The target is a ferredoxin from Methanoregula sp.: MKVTIDRMQCVSCGSCWDTCPILFVQNAEDSFSEIVPEYQEKGDPATSIILPDTIDCARDAADLCPAAIITIVE

The starting design is a 73-residue minibinder: SMDEMKARKLLKAFNFHLEKYRKAIAAPGKTSPRTIEIIKMLLRNTLKQLEKYENLEEVRDEIEEAKEIVKQL

The site on the target combines helical residues (Ser15, Asp18, Thr19, Asp60, Asp63 and Leu64) with loop residues (Val11, Ser12, Cys13, Cys65, Pro66 and Ala67), giving a mix of nonpolar surface, hydroxyls and negative charge. The binder faces it with helices 1 and 2. Every structure and every effect on binding described here is a computational prediction rather than a measurement.

## Mutant 1: His17Trp

His17Trp leaves the binder's predicted hold on the target looser than that of the starting design. His17, on binder helix 1, hydrogen bonds to the target's Ser15 and rests against Pro66. The mutant cannot be placed reliably on the target, so I can only infer that the larger indole fails to reproduce the fit of the compact, polar imidazole. His17 stays.

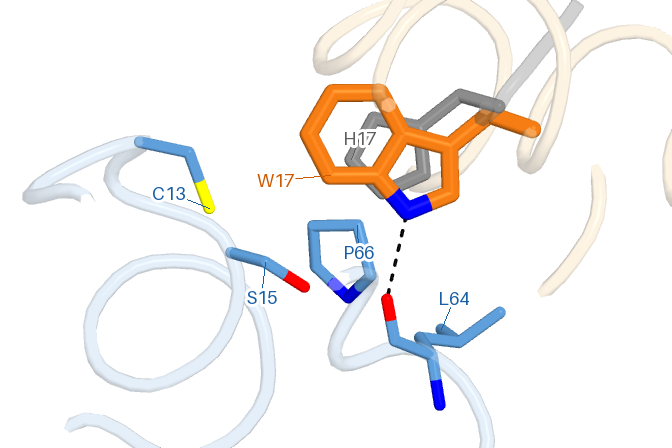
His17Trp, with the old side chain in gray, the new one in orange, and target residues Cys13, Ser15, Leu64 and Pro66 in blue. The close-ups each come from a single predicted structure, whose polar contacts are dashed; the text goes by what most predictions agree on, which may be fewer bonds.

## Mutant 2: Arg34Gln

Compared with the starting design, Arg34Gln is computed to be worse. Arg34, on binder helix 2, forms a salt bridge with the target's Asp60. Glutamine is shorter and neutral, so losing that charge pair is the likely cost, although there is no dependable model of the mutant complex. Arg34 stays.

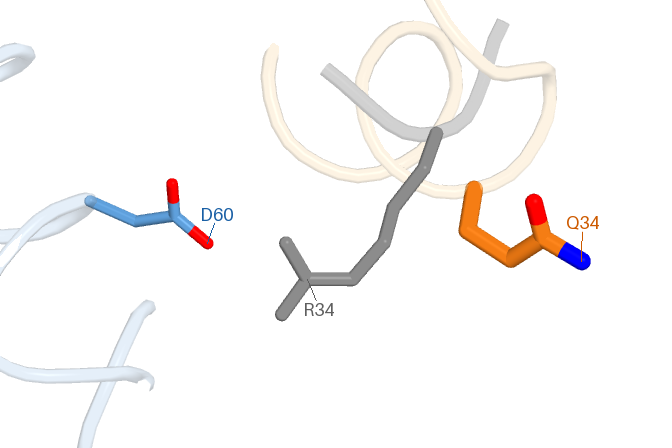
Arg34Gln beside target Asp60.

## Mutant 3: Lys6Arg

Following Lys6Arg, the target is expected to be bound better than by the starting design. Lys6, on binder helix 1, has no lasting contact with the target, while arginine just grazes the target's Ser12. Its guanidinium may reach the loop more easily, but so light a touch hardly explains the gain. This becomes the best design so far.

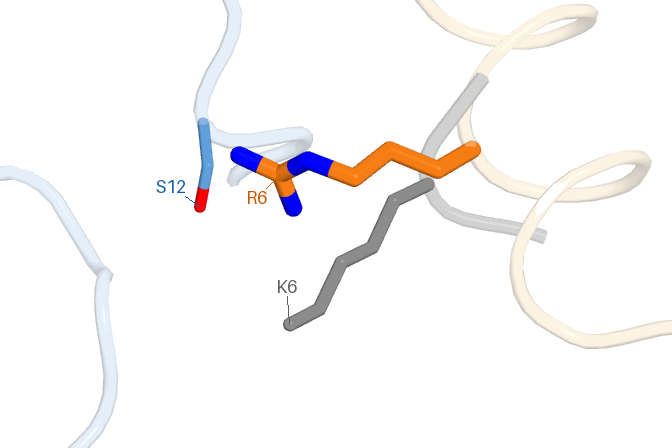
Lys6Arg beside target Ser12.

## Mutant 4: Phe16Ile

Phe16Ile makes the modelled grip far looser than in the best design so far. The ring of Phe16, on binder helix 1, lies across the target's Leu64, Cys65 and Pro66. No trustworthy pose emerges with isoleucine, whose shorter, branched side chain presumably cannot cover that stretch as a flat ring does. Phe16 is kept.

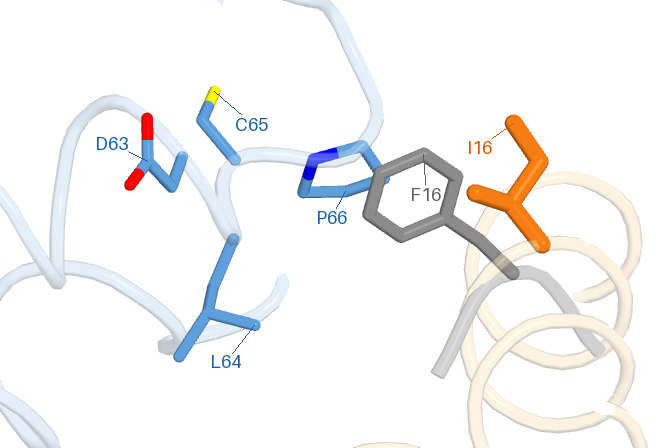
Phe16Ile with target Asp63, Leu64, Cys65 and Pro66.

## Mutant 5: Leu42Val

Against the best design so far, Leu42Val is predicted to be far worse. Leu42, on binder helix 2, nestles against the target's Ser15 and Leu64. Valine is still nonpolar but a carbon shorter, and may leave a gap there, though the mutant's placement is uncertain. Leu42 stays.

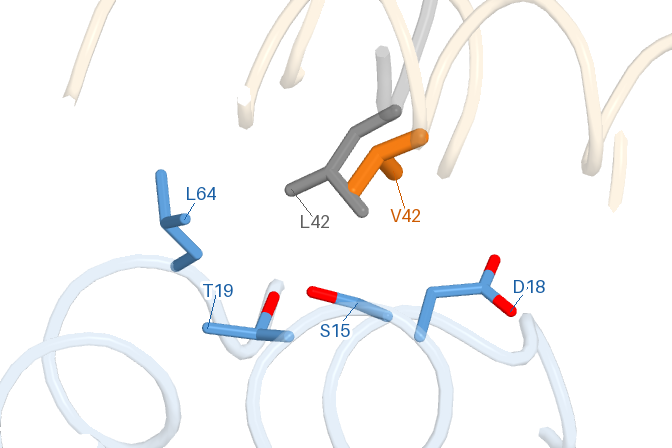
Leu42Val with target Ser15, Asp18, Thr19 and Leu64.

## Mutant 6: Lys20Asn

With Lys20Asn, predicted binding falls far below that of the best design so far. Lys20, on binder helix 1, does three jobs: it forms a salt bridge with the target's Asp63, hydrogen bonds to that residue's backbone, and lies against Leu64. The new contacts cannot be read with confidence, but asparagine lacks both the charge and the long aliphatic stem, which probably accounts for the drop. Lys20 is kept.

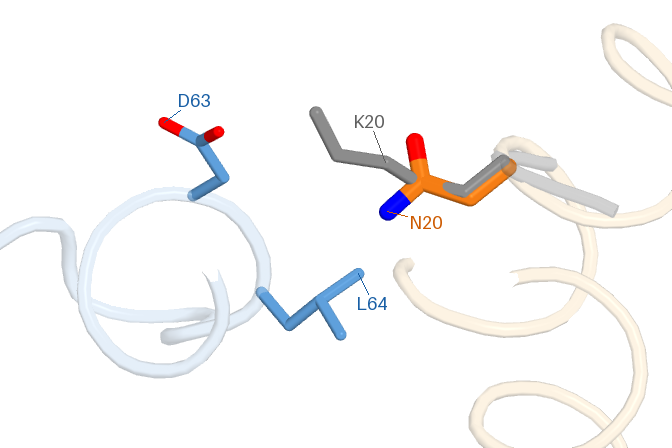
Lys20Asn with target Asp63 and Leu64.

## Mutant 7: Leu42Tyr

Leu42Tyr leaves the computed hold far weaker than in the best design so far. Leucine's contacts with the target's Ser15 and Leu64 give way to an unresolved complex. Since both the smaller valine and the larger, more polar tyrosine fare badly, I infer that this spot is closely matched to leucine's size and shape. The substitution is dropped.

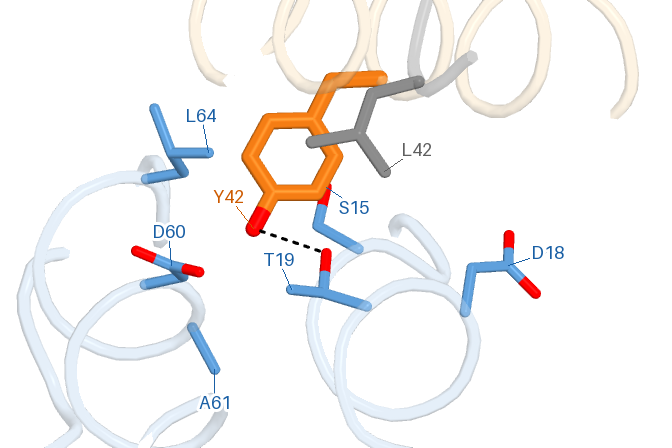
Leu42Tyr with target Ser15, Asp18, Thr19, Asp60, Ala61 and Leu64.

## Mutant 8: Ile38Leu

Set against the best design so far, Ile38Leu comes out better in the prediction. Ile38, on binder helix 2, touches the target's Thr19 and Leu64. Leucine keeps both contacts and also reaches Asp60. The two side chains are the same size, so the gain plausibly comes from moving the branch further from the backbone, which also tends to suit a helix. Leu38 is carried forward with Arg6.

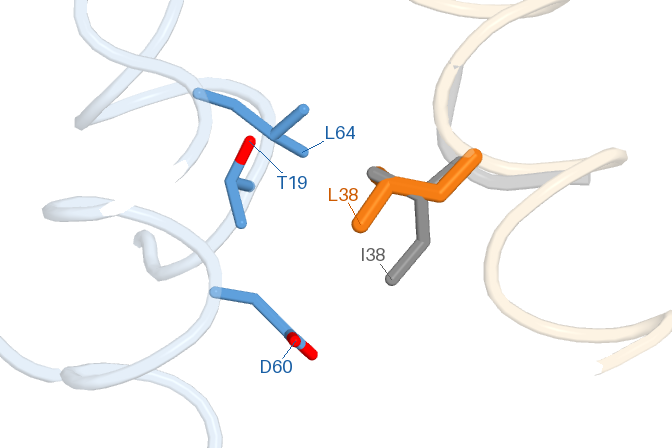
Ile38Leu with target Thr19, Asp60 and Leu64.

## Mutant 9: His17Met

After His17Met, the target is expected to be bound far less well than by the best design so far. In that design, the binder's His17 hydrogen bonds to both the target's Ser15 and the backbone of Leu64. Methionine is a poor hydrogen bonding partner and yields no reliable pose. Together with the tryptophan result, this suggests that the position depends on the geometry of histidine's ring nitrogens. His17 stays.

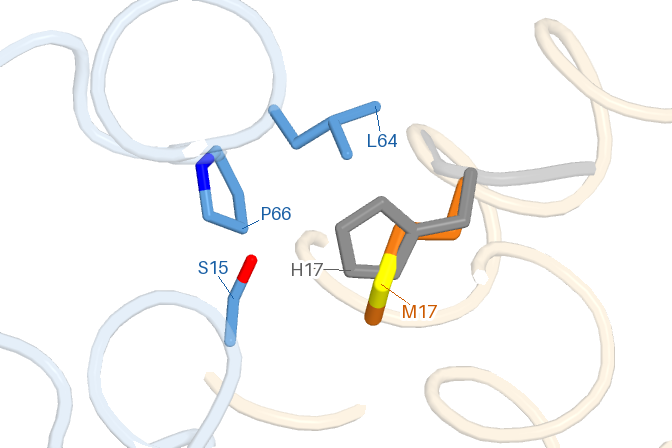
His17Met with target Ser15, Leu64 and Pro66.

## Mutant 10: Phe16Arg

Phe16Arg greatly loosens the predicted hold relative to the best design so far. It removes the ring that covers the target's Leu64, Cys65 and Pro66, and the complex is no longer well defined. A positive charge might seem attractive near an acidic site, but this particular patch is largely nonpolar and probably suits a flexible, charged side chain poorly. Phe16 stays.

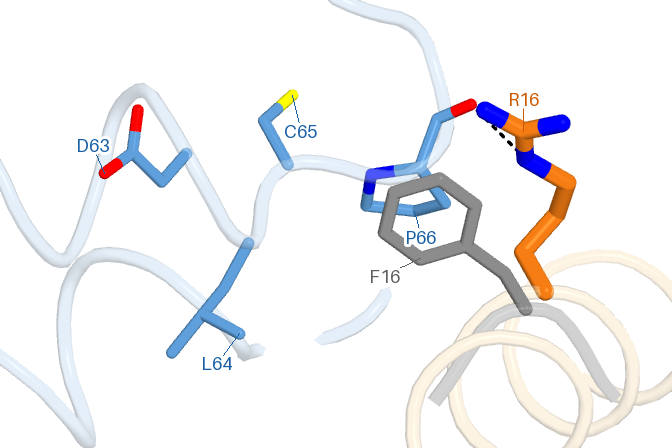
Phe16Arg with target Asp63, Leu64, Cys65 and Pro66.

## Mutant 11: Phe16Leu

Phe16Leu is computed to be far worse than the best design so far. Leucine offers the target's Leu64, Cys65 and Pro66 a nonpolar side chain that is comfortable in a helix, yet no convincing pose results. With isoleucine, arginine and leucine all faring badly, the likeliest requirement is the broad aromatic face of phenylalanine, which is retained.

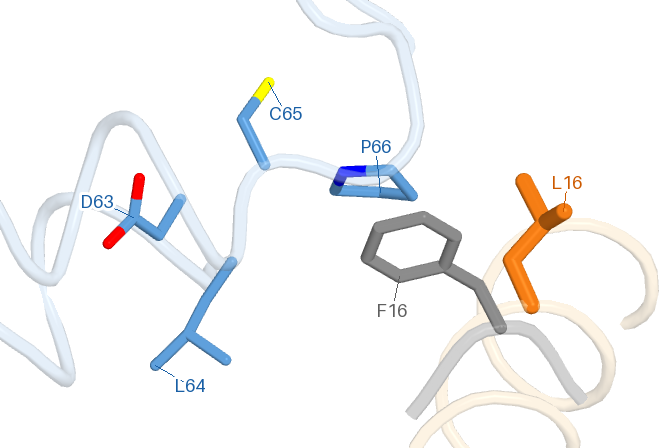
Phe16Leu with target Asp63, Leu64, Cys65 and Pro66.

## Mutant 12: Ile39Val

Following Ile39Val, the target is predicted to be bound about as well as by the best design so far. Ile39, on binder helix 2, leans on the target's Leu64, whereas valine only brushes it. Several other binder side chains surround Leu64, which may be why one methyl group matters so little. With no clear gain, Ile39 stays.

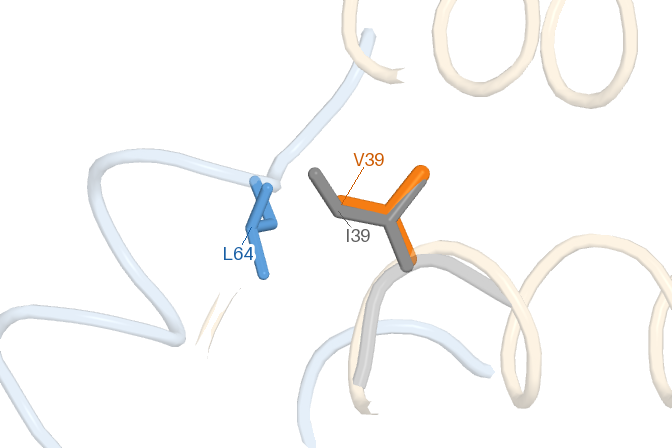
Ile39Val beside target Leu64.

## Mutant 13: Lys9Trp

Lys9Trp leaves the modelled hold looser than in the best design so far. Lys9, on binder helix 1, lies against the target's Val11, and tryptophan does the same, so the contacts do not explain the loss. Giving up a positive charge near an acidic target is one possible cause. Lys9 is kept.

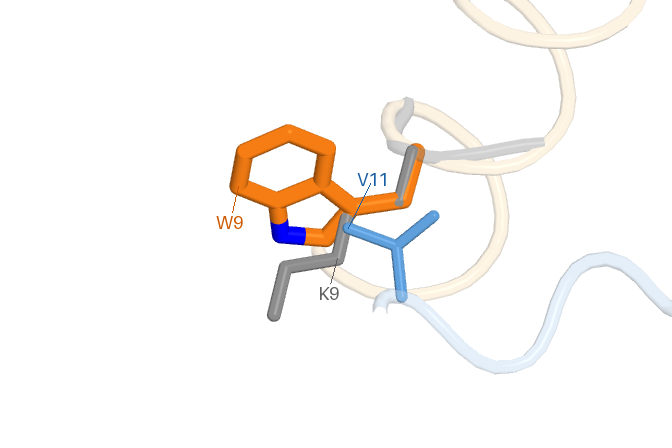
Lys9Trp beside target Val11.

## Mutant 14: Thr35Lys

Compared with the best design so far, Thr35Lys is predicted to be far better. Thr35, on binder helix 2, makes no consistent contact. Lysine forms salt bridges with the target's Asp60 and Asp63 and lies against Asp60 and Leu64. It appears to suit this mixed surface twice over, with an amine for the carboxylates and a hydrocarbon stem for the leucine. Lys35 is carried forward.

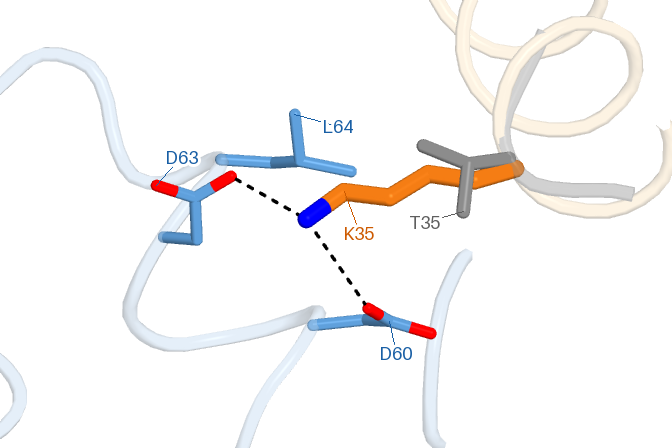
Thr35Lys with target Asp60, Asp63 and Leu64.

## Mutant 15: Lys12Phe

With Lys12Phe, the target is expected to be bound better than by the best design so far. Lys12, on binder helix 1, has no stable partner on the target, while phenylalanine settles against the target's Pro66. Aromatic rings pair well with proline, and this one probably extends the nonpolar contact made by the binder's Ala13 and Phe16. Phe12 is carried forward.

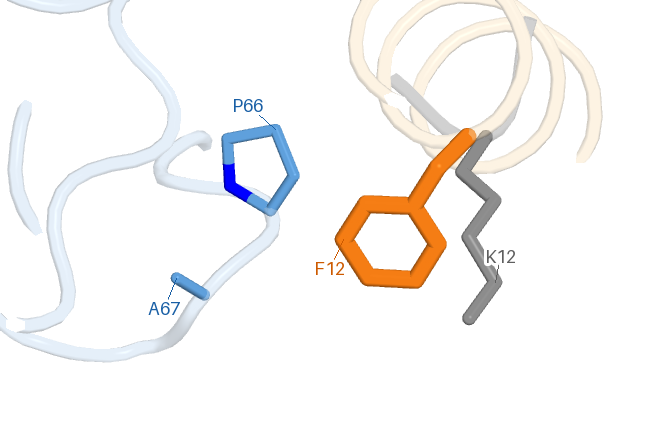
Lys12Phe with target Pro66 and Ala67.

## Mutant 16: Arg6Lys

Arg6Lys, which restores the starting residue, leaves the predicted hold about the same as in the best design so far. In that design, the binder's Arg6 hydrogen bonds to the backbone of the target's Val11 and Ser12 and rests on Ser12. Lysine keeps none of this, so the contacts do not account for the tie. The earlier advantage of arginine may matter less once the rest of the interface has improved. Arg6 stays.

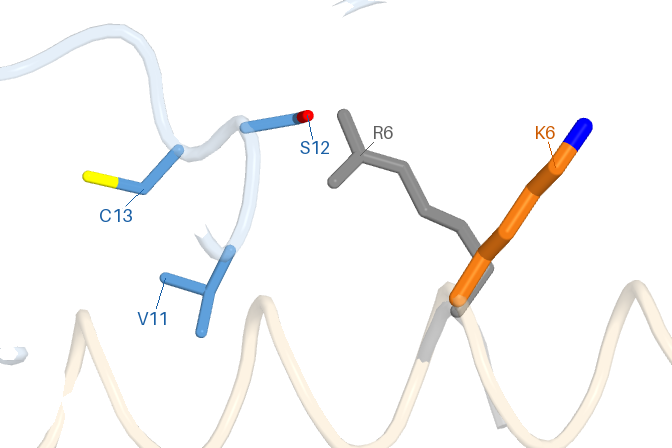
Arg6Lys with target Val11, Ser12 and Cys13.

## What the predictions favor

The best design overall carries Lys6Arg, Lys12Phe, Thr35Lys and Ile38Leu. It is predicted to bind far better than the starting design, and its interface is modelled with confidence.

Its sequence is: SMDEMRARKLLFAFNFHLEKYRKAIAAPGKTSPRKIELIKMLLRNTLKQLEKYENLEEVRDEIEEAKEIVKQL

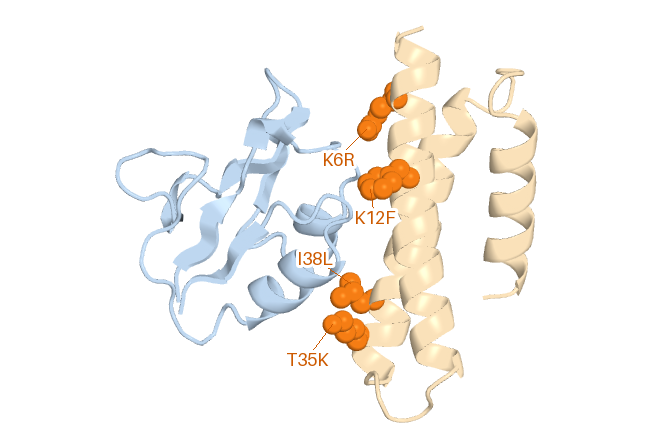
The final complex, with the target in pale blue, the binder in pale orange, and side chains that differ from the start as orange spheres.

The predictions favor closely fitted nonpolar cover over the target's Leu64 and Pro66. On the binder, that means phenylalanine at positions 12 and 16 and leucine at 38 and 42. Around this core, they favor histidine at 17 for hydrogen bonds to the target's Ser15 and Leu64 backbone, and long, positive side chains at 20, 34 and 35 to meet the target's Asp60 and Asp63. Binder position 39 tolerates valine, and position 6 accepts either arginine or lysine in the final design.

The changes to avoid on the binder are trading the Phe16 ring for an aliphatic or charged side chain, shrinking or enlarging Leu42, putting tryptophan or methionine at 17, and swapping Lys20 or Arg34 for a neutral amide. Nor is added aromatic bulk favored everywhere: phenylalanine helps at position 12, but tryptophan hurts at position 9.